Some protein surfaces offer a binder plenty to cover but little to grip. The site considered here, on a phage tail assembly protein from Gammaproteobacteria, is of that kind: helices and loops rich in leucine, valine, methionine, alanine and proline, with only a few polar or charged groups among them. Greasy side chains can bury themselves against such a surface, but they must fit its contours, and the scattered polar groups still need suitable partners. The binder is a nanobody, a single antibody domain that reaches its target mainly through three loops, CDR1, CDR2 and CDR3. Every structure and every binding outcome described below was computed; none was measured in a laboratory.

The target sequence (possibly one domain of the full protein): MAKDKGAVKVIEPVTLDTPIKRGDTEITQVYVKKPNSGSLRGTSLTDLMGMDVVGLMKVLPRITNPSLTEVEIQNMDPADLVQLGSELVGFLLPKSALPGYQED

The starting nanobody: DVQLVESGGGLVHPGGSLRLSCAASGRTFGSVLIGWFRQAPGKDREFVAAIMWNERFLYYADSVQGRFTISRDNDKNSVYLQMNSLKPEDTAVYYCAAWNFLSRYGESGDYAYWGRGTQVTVSS

Residues are numbered sequentially along each chain, not by an antibody scheme. On the target, the helical part of the site includes Leu45, Met49, Val82, Gln83, Ser86, Glu87 and Val89; Leu93, Leu98 and Pro99 lie in loops. The starting nanobody was the first incumbent, although the model could not place it on the target with any confidence.

Round 1 combined Leu33Asn in CDR1 with Phe101Leu in CDR3. The pair brought a predicted loss, and the incumbent stayed. Neither the old residues nor the new ones had a reliably modelled position, so contacts cannot explain the result.

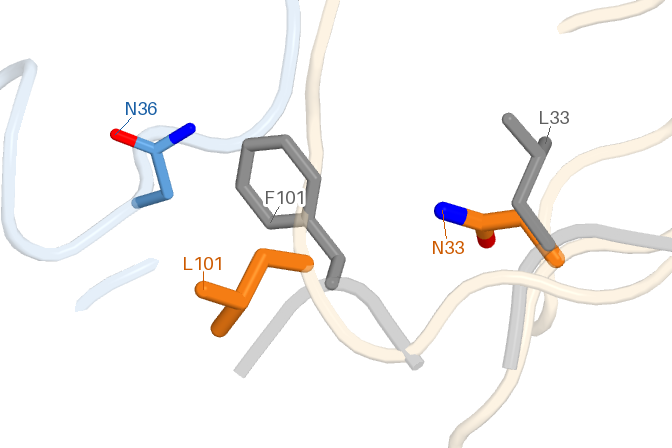
Leu33Asn and Phe101Leu, with the old side chains in gray, the new ones in orange and the target's Asn36 in blue; the old binder is laid onto the new pose. In every panel, a dashed line is a polar contact in that particular model; the text follows the consensus of the predictions, so the two can differ.

Round 2 changed three CDR2 residues: Met52Leu, Trp53Tyr and Arg56His. Predicted affinity increased, and the triple mutant became the incumbent. Its interface could now be modelled: Leu52 lay against the target's Val89, Tyr53 against Val82 and Gln83, and His56 hydrogen-bonded to Glu87 while its backbone paired with that of Val10. A polar histidine plausibly suits acidic Glu87, but the three mutations cannot be ranked against one another.

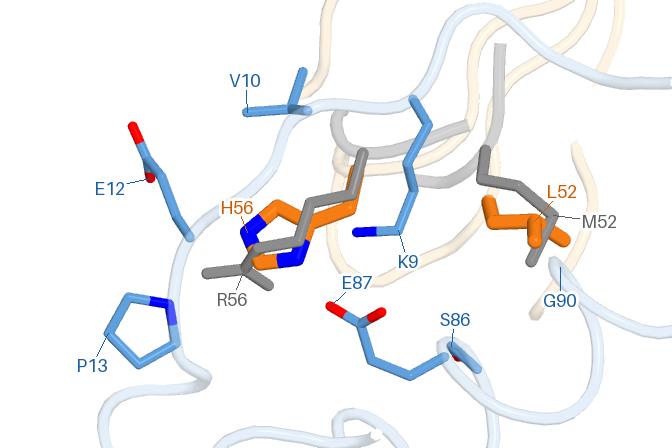
Met52Leu and Arg56His near the target's Val10, Glu12, Ser86, Glu87 and Gly90.

In round 3 the mutations were Asn54Phe and Leu58Pro in CDR2, with Phe101Pro in CDR3. This combination showed a large predicted loss and was dropped. In the incumbent, the Asn54 side chain hydrogen-bonded to the backbone of the target's Gln83 and to Glu87, Leu58 made a backbone pairing with Val8, and Phe101 touched Met49. The variant had no dependable pose. Phenylalanine may simply have been too bulky at position 54, though its partners share the blame.

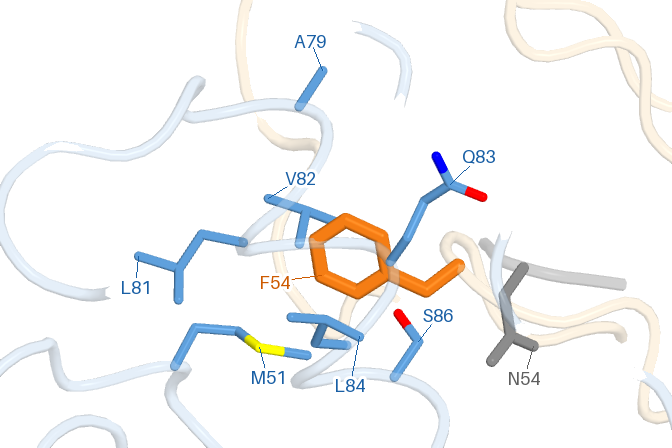
Asn54Phe, with the variant laid onto the earlier design's pose, near the target's Met51, Val82, Gln83 and Ser86.

Round 4 tried Asn54Phe again, now with Leu33Met in CDR1 and Tyr105Arg in CDR3. Once more the variant fell far behind the incumbent in silico and was rejected. Leu33 had rested on the target's Leu98, while Tyr105 had no lasting contact to lose. Confidence in the pose vanished again. Asn54Phe was the one mutation common to both large losses, which fits the idea that bulk is unwelcome there, without proving it.

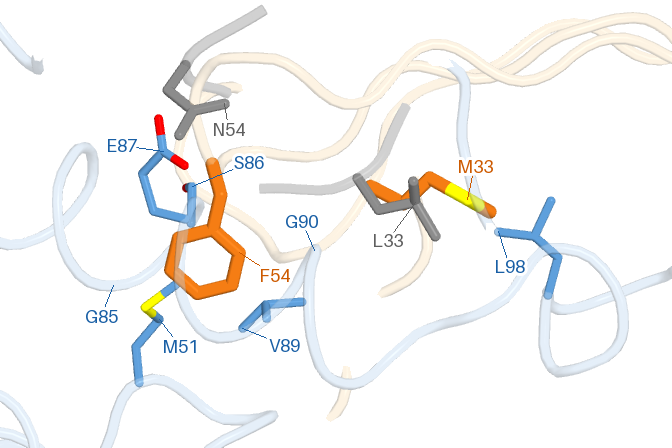
Asn54Phe and Leu33Met, with the variant laid onto the earlier design's pose, near the target's Ser86, Glu87, Val89 and Leu98.

Round 5 took position 54 the other way, to Asn54Ser, alongside Ser31Leu in CDR1 and Leu102Gly in CDR3. The trio outperformed the incumbent in silico and replaced it. Ser54 kept the hydrogen bond to the target's Glu87 and the contacts with Ser86 and Glu87, and its backbone now bonded to Ser86. Positions 31 and 102 had no steady contact before or after. The small serine probably fitted well, but the other two mutations may have helped indirectly.

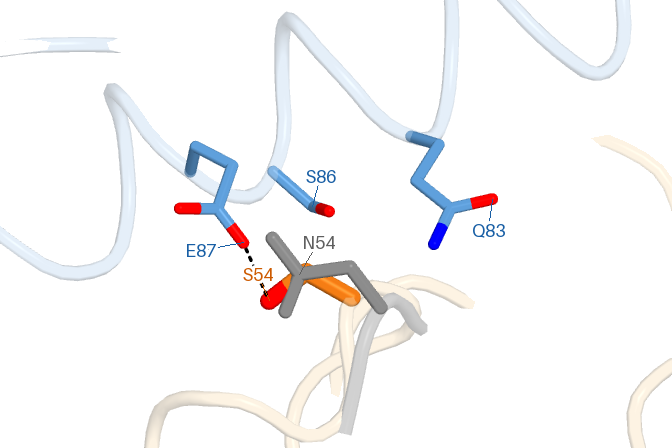
Asn54Ser beside the target's Gln83, Ser86 and Glu87.

Round 6 stayed within CDR3: Trp99Ile, Arg104Lys and Asp110Phe. It gave a predicted loss, so the incumbent held. Trp99 had covered the target's Met49 and Pro99, and Asp110 had touched Pro99; their replacements kept none of this. Position 104 had no steady contact either way. Isoleucine, smaller and not aromatic, may have been a poor substitute for tryptophan.

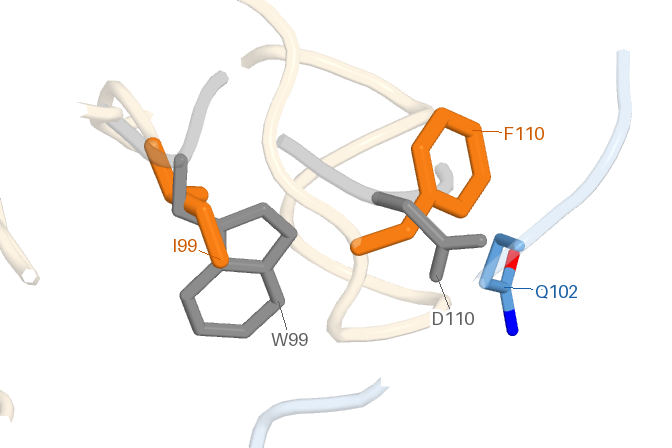
Trp99Ile and Asp110Phe near the target's Gln102, with the old binder laid onto the new pose.

Round 7 paired Leu58Thr in CDR2 with Phe101Leu in CDR3. Predicted affinity was essentially unchanged, and the incumbent was retained. Thr58 only brushed the target's Lys5 and Gly6, and Leu101 touched Met49 and Gly50 more lightly than Phe101 had. Tyr105 gained Met49 while Asp110 lost Pro99, so small gains and losses may have cancelled.

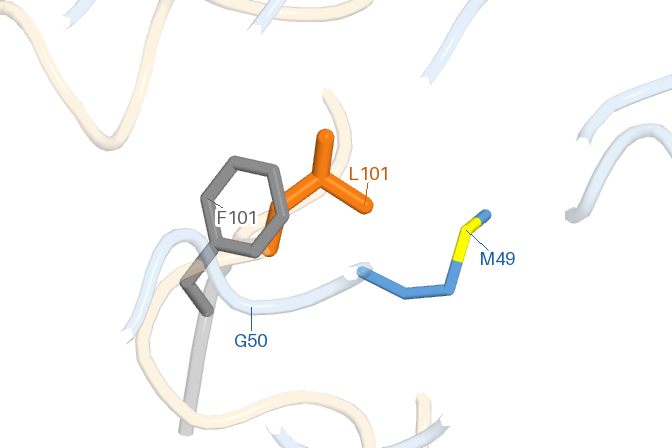
Phe101Leu against the target's Met49 and Gly50.

Round 8 kept Phe101Leu but joined it to Thr28Val in CDR1. This time there was a predicted gain, and both mutations were carried forward. Val28 settled on the target's Val82, where Thr28 had made no steady contact; Leu101 again made only light contact, with Met49, Gly50 and Val89. A nonpolar side chain facing a nonpolar one is a reasonable explanation, although Phe101Leu was never tested alone.

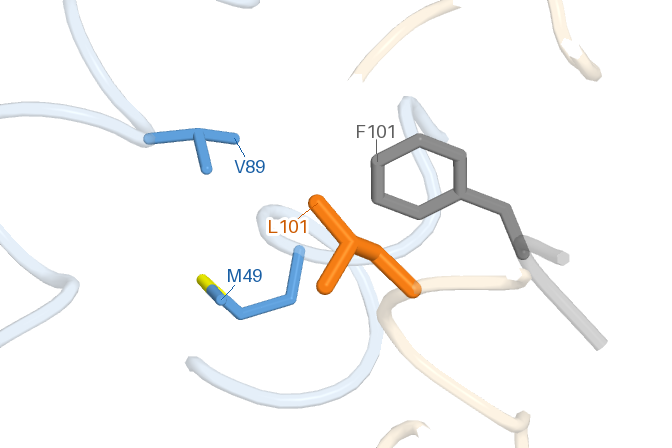
Phe101Leu near the target's Met49 and Val89, with the old binder laid onto the new pose.

Round 9 made two CDR2 mutations, Ser54Ala and Leu58Thr. The double mutant was predicted to bind better and became the incumbent. Ala54 gave up the side-chain hydrogen bond to the target's Glu87, yet kept its backbone bond to Ser86 and its contacts with both residues. Thr58 lost Leu58's contact and backbone pairing with Val8, and His56 lost its contacts with Val10 and Glu12. The bond from position 54 to Glu87 was evidently not essential in the model, perhaps because small size matters more there.

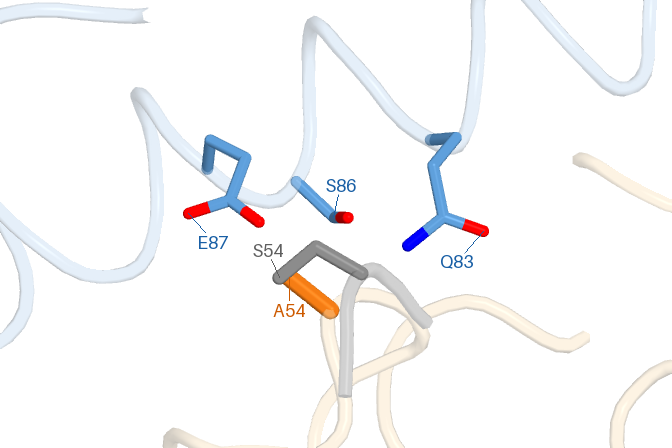
Ser54Ala beside the target's Gln83, Ser86 and Glu87.

Round 10 combined Val28Thr and Val32Leu in CDR1 with Trp99Tyr in CDR3. The result was a predicted loss, and the incumbent remained. Val28 had by now spread over the target's Pro78, Ala79 and Val82; Thr28 held none of them. Leu32 and Tyr99 actually touched more residues than their predecessors, adding Met49 in both cases. The more polar threonine is therefore the likelier weak point, though not an isolated one.

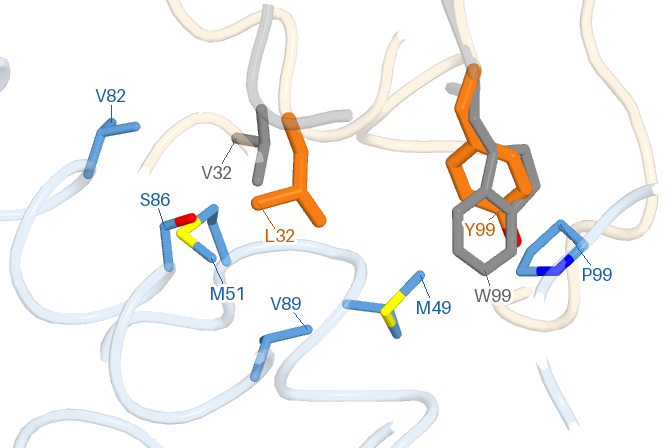
Val32Leu and Trp99Tyr near the target's Met49, Met51, Ser86 and Pro99.

Round 11 introduced Tyr105Ser and Gly106Leu, neighbors in CDR3. Predicted affinity increased, and the pair entered the incumbent. Neither original residue had held a steady contact. Leu106 now covered the target's Ala97 and Pro99 and paired with Ala97 through its backbone, while Ser105 merely grazed Ala97. The binder also shifted, bringing Trp99 onto Val89 and Tyr59 onto Leu93. Leucine's nonpolar bulk, absent in glycine, probably helped.

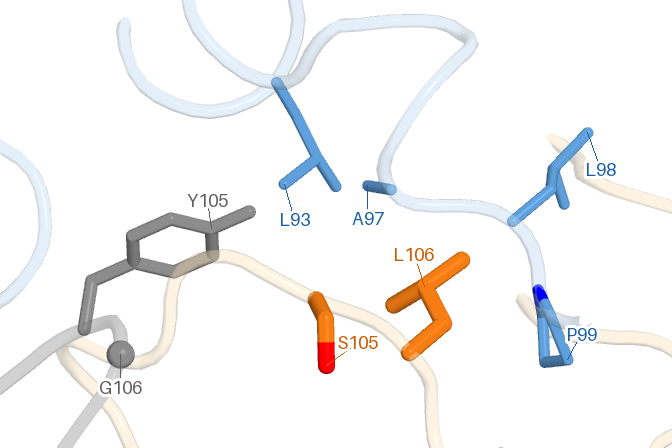
Tyr105Ser and Gly106Leu near the target's Leu93, Ala97, Leu98 and Pro99, with the old binder laid onto the new pose.

In round 12 the mutations were Val32Ile in CDR1 and Tyr59Gly in CDR2. They caused a large predicted loss and were discarded. Ile32 kept Val32's contact with the target's Met51. Tyr59, however, had covered Leu93 and Leu98, and Gly59 only skimmed Leu98 and Pro99. With no side chain, glycine could not supply that cover, which makes it the more likely culprit.

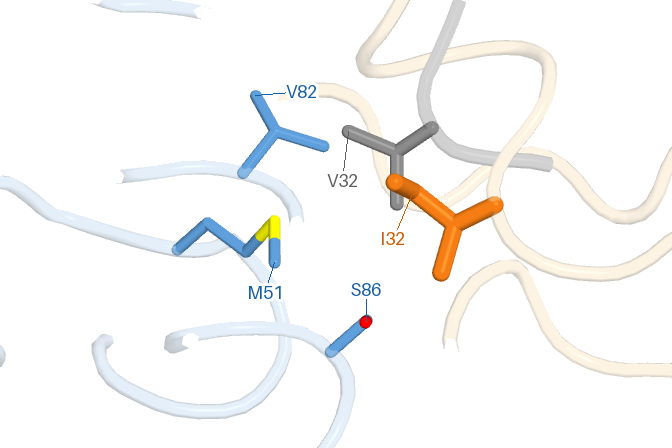
Val32Ile near the target's Met51, Val82 and Ser86.

Round 13 tested Tyr53Leu in CDR2 with Glu107Lys in CDR3. The pair underperformed in silico, leaving the incumbent in place. Leu53 still touched the target's Val82 and Gln83 and added Ser86, to which its backbone bond moved from Gln83. Lys107 lost Glu107's contact with Pro99, and as the binder shifted, Val28 left Pro78 and Val82. These contacts do not show which mutation did the harm.

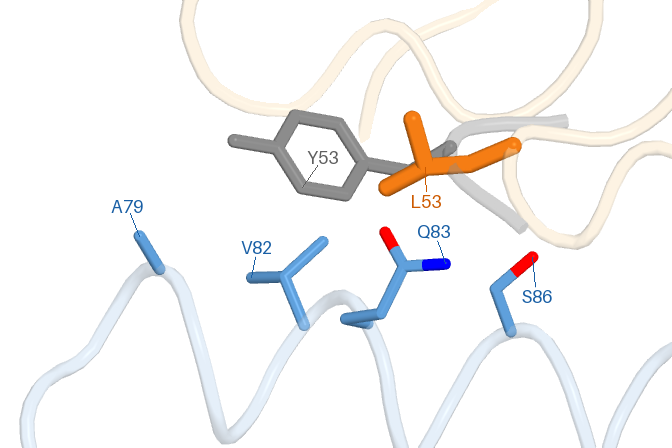
Tyr53Leu near the target's Ala79, Val82, Gln83 and Ser86.

Round 14 joined Val28Ile in CDR1 to Phe57Leu and Tyr59Asn in CDR2. The triple mutant was predicted to be far worse and was not kept. Ile28 retained the target's Ala79 and Val82 but not Pro78. Phe57 had lain across Glu87, Gly90 and Phe91; Leu57 touched Tyr101 instead. Asn59 exchanged Leu93 and Leu98 for Ala97 and Pro99, with a side-chain hydrogen bond to the backbone of Ala97. Losing two aromatic side chains at once may explain much of the drop.

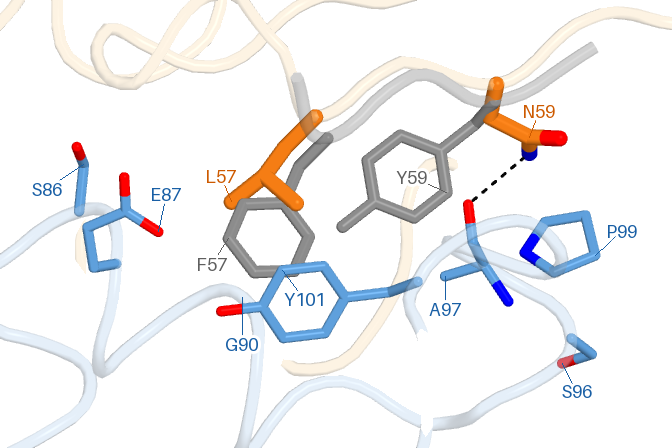
Phe57Leu and Tyr59Asn near the target's Glu87, Gly90, Ala97, Pro99 and Tyr101.

Round 15 put Phe57Val in CDR2 together with Arg104Lys in CDR3. A predicted loss followed, and the incumbent stood. Val57 barely reached the target's Gly90. Arg104 had touched Leu45 and hydrogen-bonded to Thr46, whereas Lys104 only grazed Leu93 and Ala97. Valine is much smaller than phenylalanine, so reduced cover is a plausible cause, with the lost arginine contacts perhaps contributing.

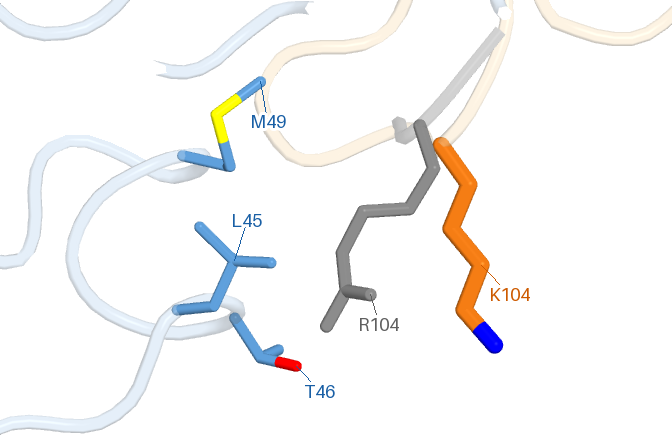
Arg104Lys near the target's Leu45, Thr46 and Met49.

Round 16 paired Phe29Tyr in CDR1 with Phe57Pro in CDR2. It ended in a large predicted loss, and neither mutation was kept. Tyr29 stayed on the target's Val82 but exchanged Met51 for Pro78. Pro57 kept only Gly90 of Phe57's three contacts. The binder shifted, and Trp99 lost Val89. Proline's smaller surface may again have left position 57 short of cover.

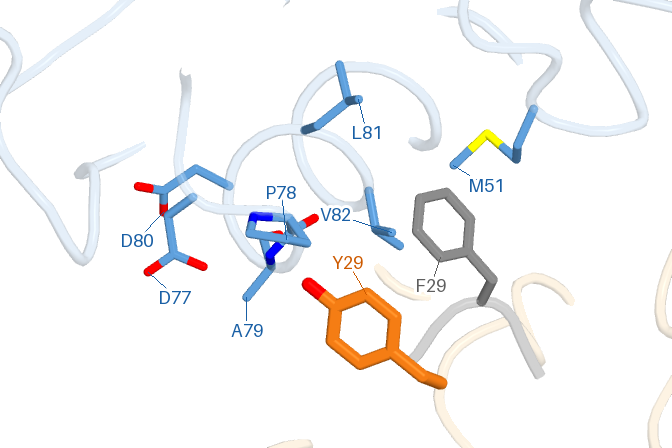
Phe29Tyr near the target's Met51, Pro78, Ala79 and Val82.

Round 17 returned to Tyr53Leu, this time with Arg104Lys. Predicted affinity decreased, so the incumbent was unchanged. Leu53 preserved every contact listed for Tyr53, including the backbone bond to the target's Gln83, so contacts give no reason to fault it. Lys104 again lost Leu45 and Thr46, which may account for part of the loss.

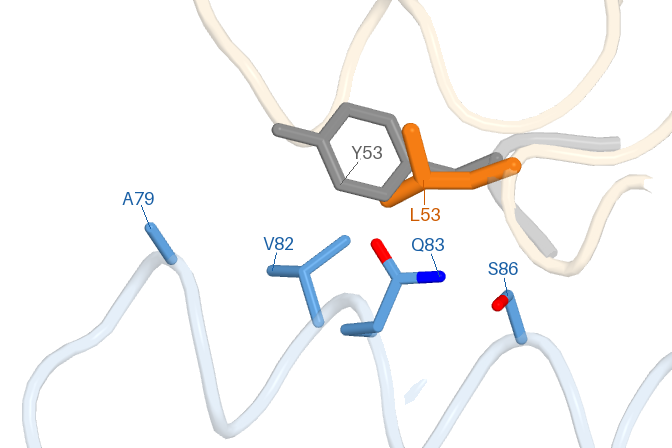
Tyr53Leu near the target's Ala79, Val82, Gln83 and Ser86.

Round 18 changed CDR3 at two places, Leu101Pro and Arg104Leu. The variant matched the incumbent in silico and did not displace it. Pro101 kept the target's Gly50 but not Met51. Leu104 gave up the hydrogen bond to Thr46, yet stayed on Leu45 and added Met49; that nonpolar contact may have offset the lost bond.

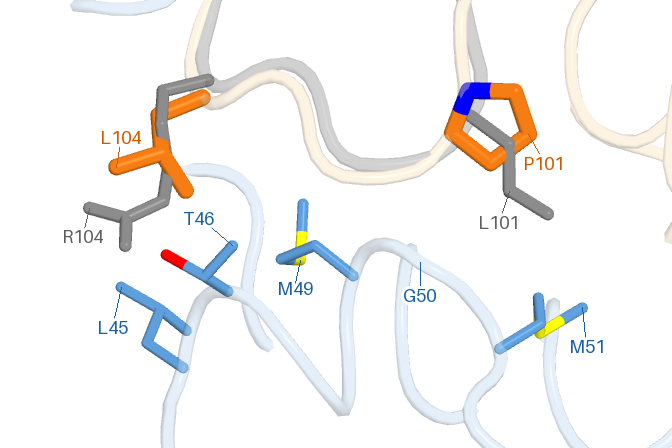
Leu101Pro and Arg104Leu near the target's Leu45, Thr46, Met49, Gly50 and Met51.

The best design overall was therefore the incumbent set in round 11, predicted to be far better than the starting nanobody and with a confidently modelled interface. It carries Thr28Val, Ser31Leu, Met52Leu, Trp53Tyr, Asn54Ala, Arg56His, Leu58Thr, Phe101Leu, Leu102Gly, Tyr105Ser and Gly106Leu.

The final nanobody: DVQLVESGGGLVHPGGSLRLSCAASGRVFGLVLIGWFRQAPGKDREFVAAILYAEHFTYYADSVQGRFTISRDNDKNSVYLQMNSLKPEDTAVYYCAAWNLGSRSLESGDYAYWGRGTQVTVSS

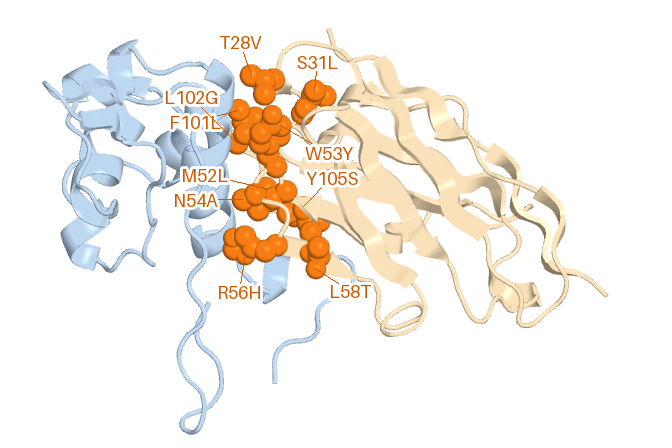
The whole final complex, with the target in pale blue, the binder in pale orange and the side chains that differ from the start as orange spheres.

What do the predictions favor against this target? Mostly, well-fitted nonpolar cover. In CDR1, they favor valine at position 28, over Pro78, Ala79 and Val82, with Phe29 and Val32 reaching Met51; threonine at 28 appeared only in a losing combination. In CDR2, position 54 should be small: serine and then alanine came with gains, while phenylalanine accompanied two large losses. Positions 57 and 59 appear to need their aromatic residues, Phe57 over Glu87, Gly90 and Phe91, and Tyr59 over Leu93 and Leu98. Every smaller replacement there came with a loss, though always in company. Tyr53 is also best kept, for reasons the contacts leave unclear, and His56 offers a polar partner for Glu87.

In CDR3, the predictions favor a broad Trp99 on Met49 and Val89, and Leu106 on Ala97 and Pro99. At position 104, arginine or leucine can reach Leu45, whereas lysine appeared only in losing combinations. Position 101 seems more tolerant. The things to avoid are bulk at 54, lost aromatic cover at 57 and 59, and the assumption that every hydrogen bond must be saved: the model gave up one to Glu87 and still predicted a gain. Because mutations were always tested in groups, each of these lessons is a lead to be tested singly, not a settled rule.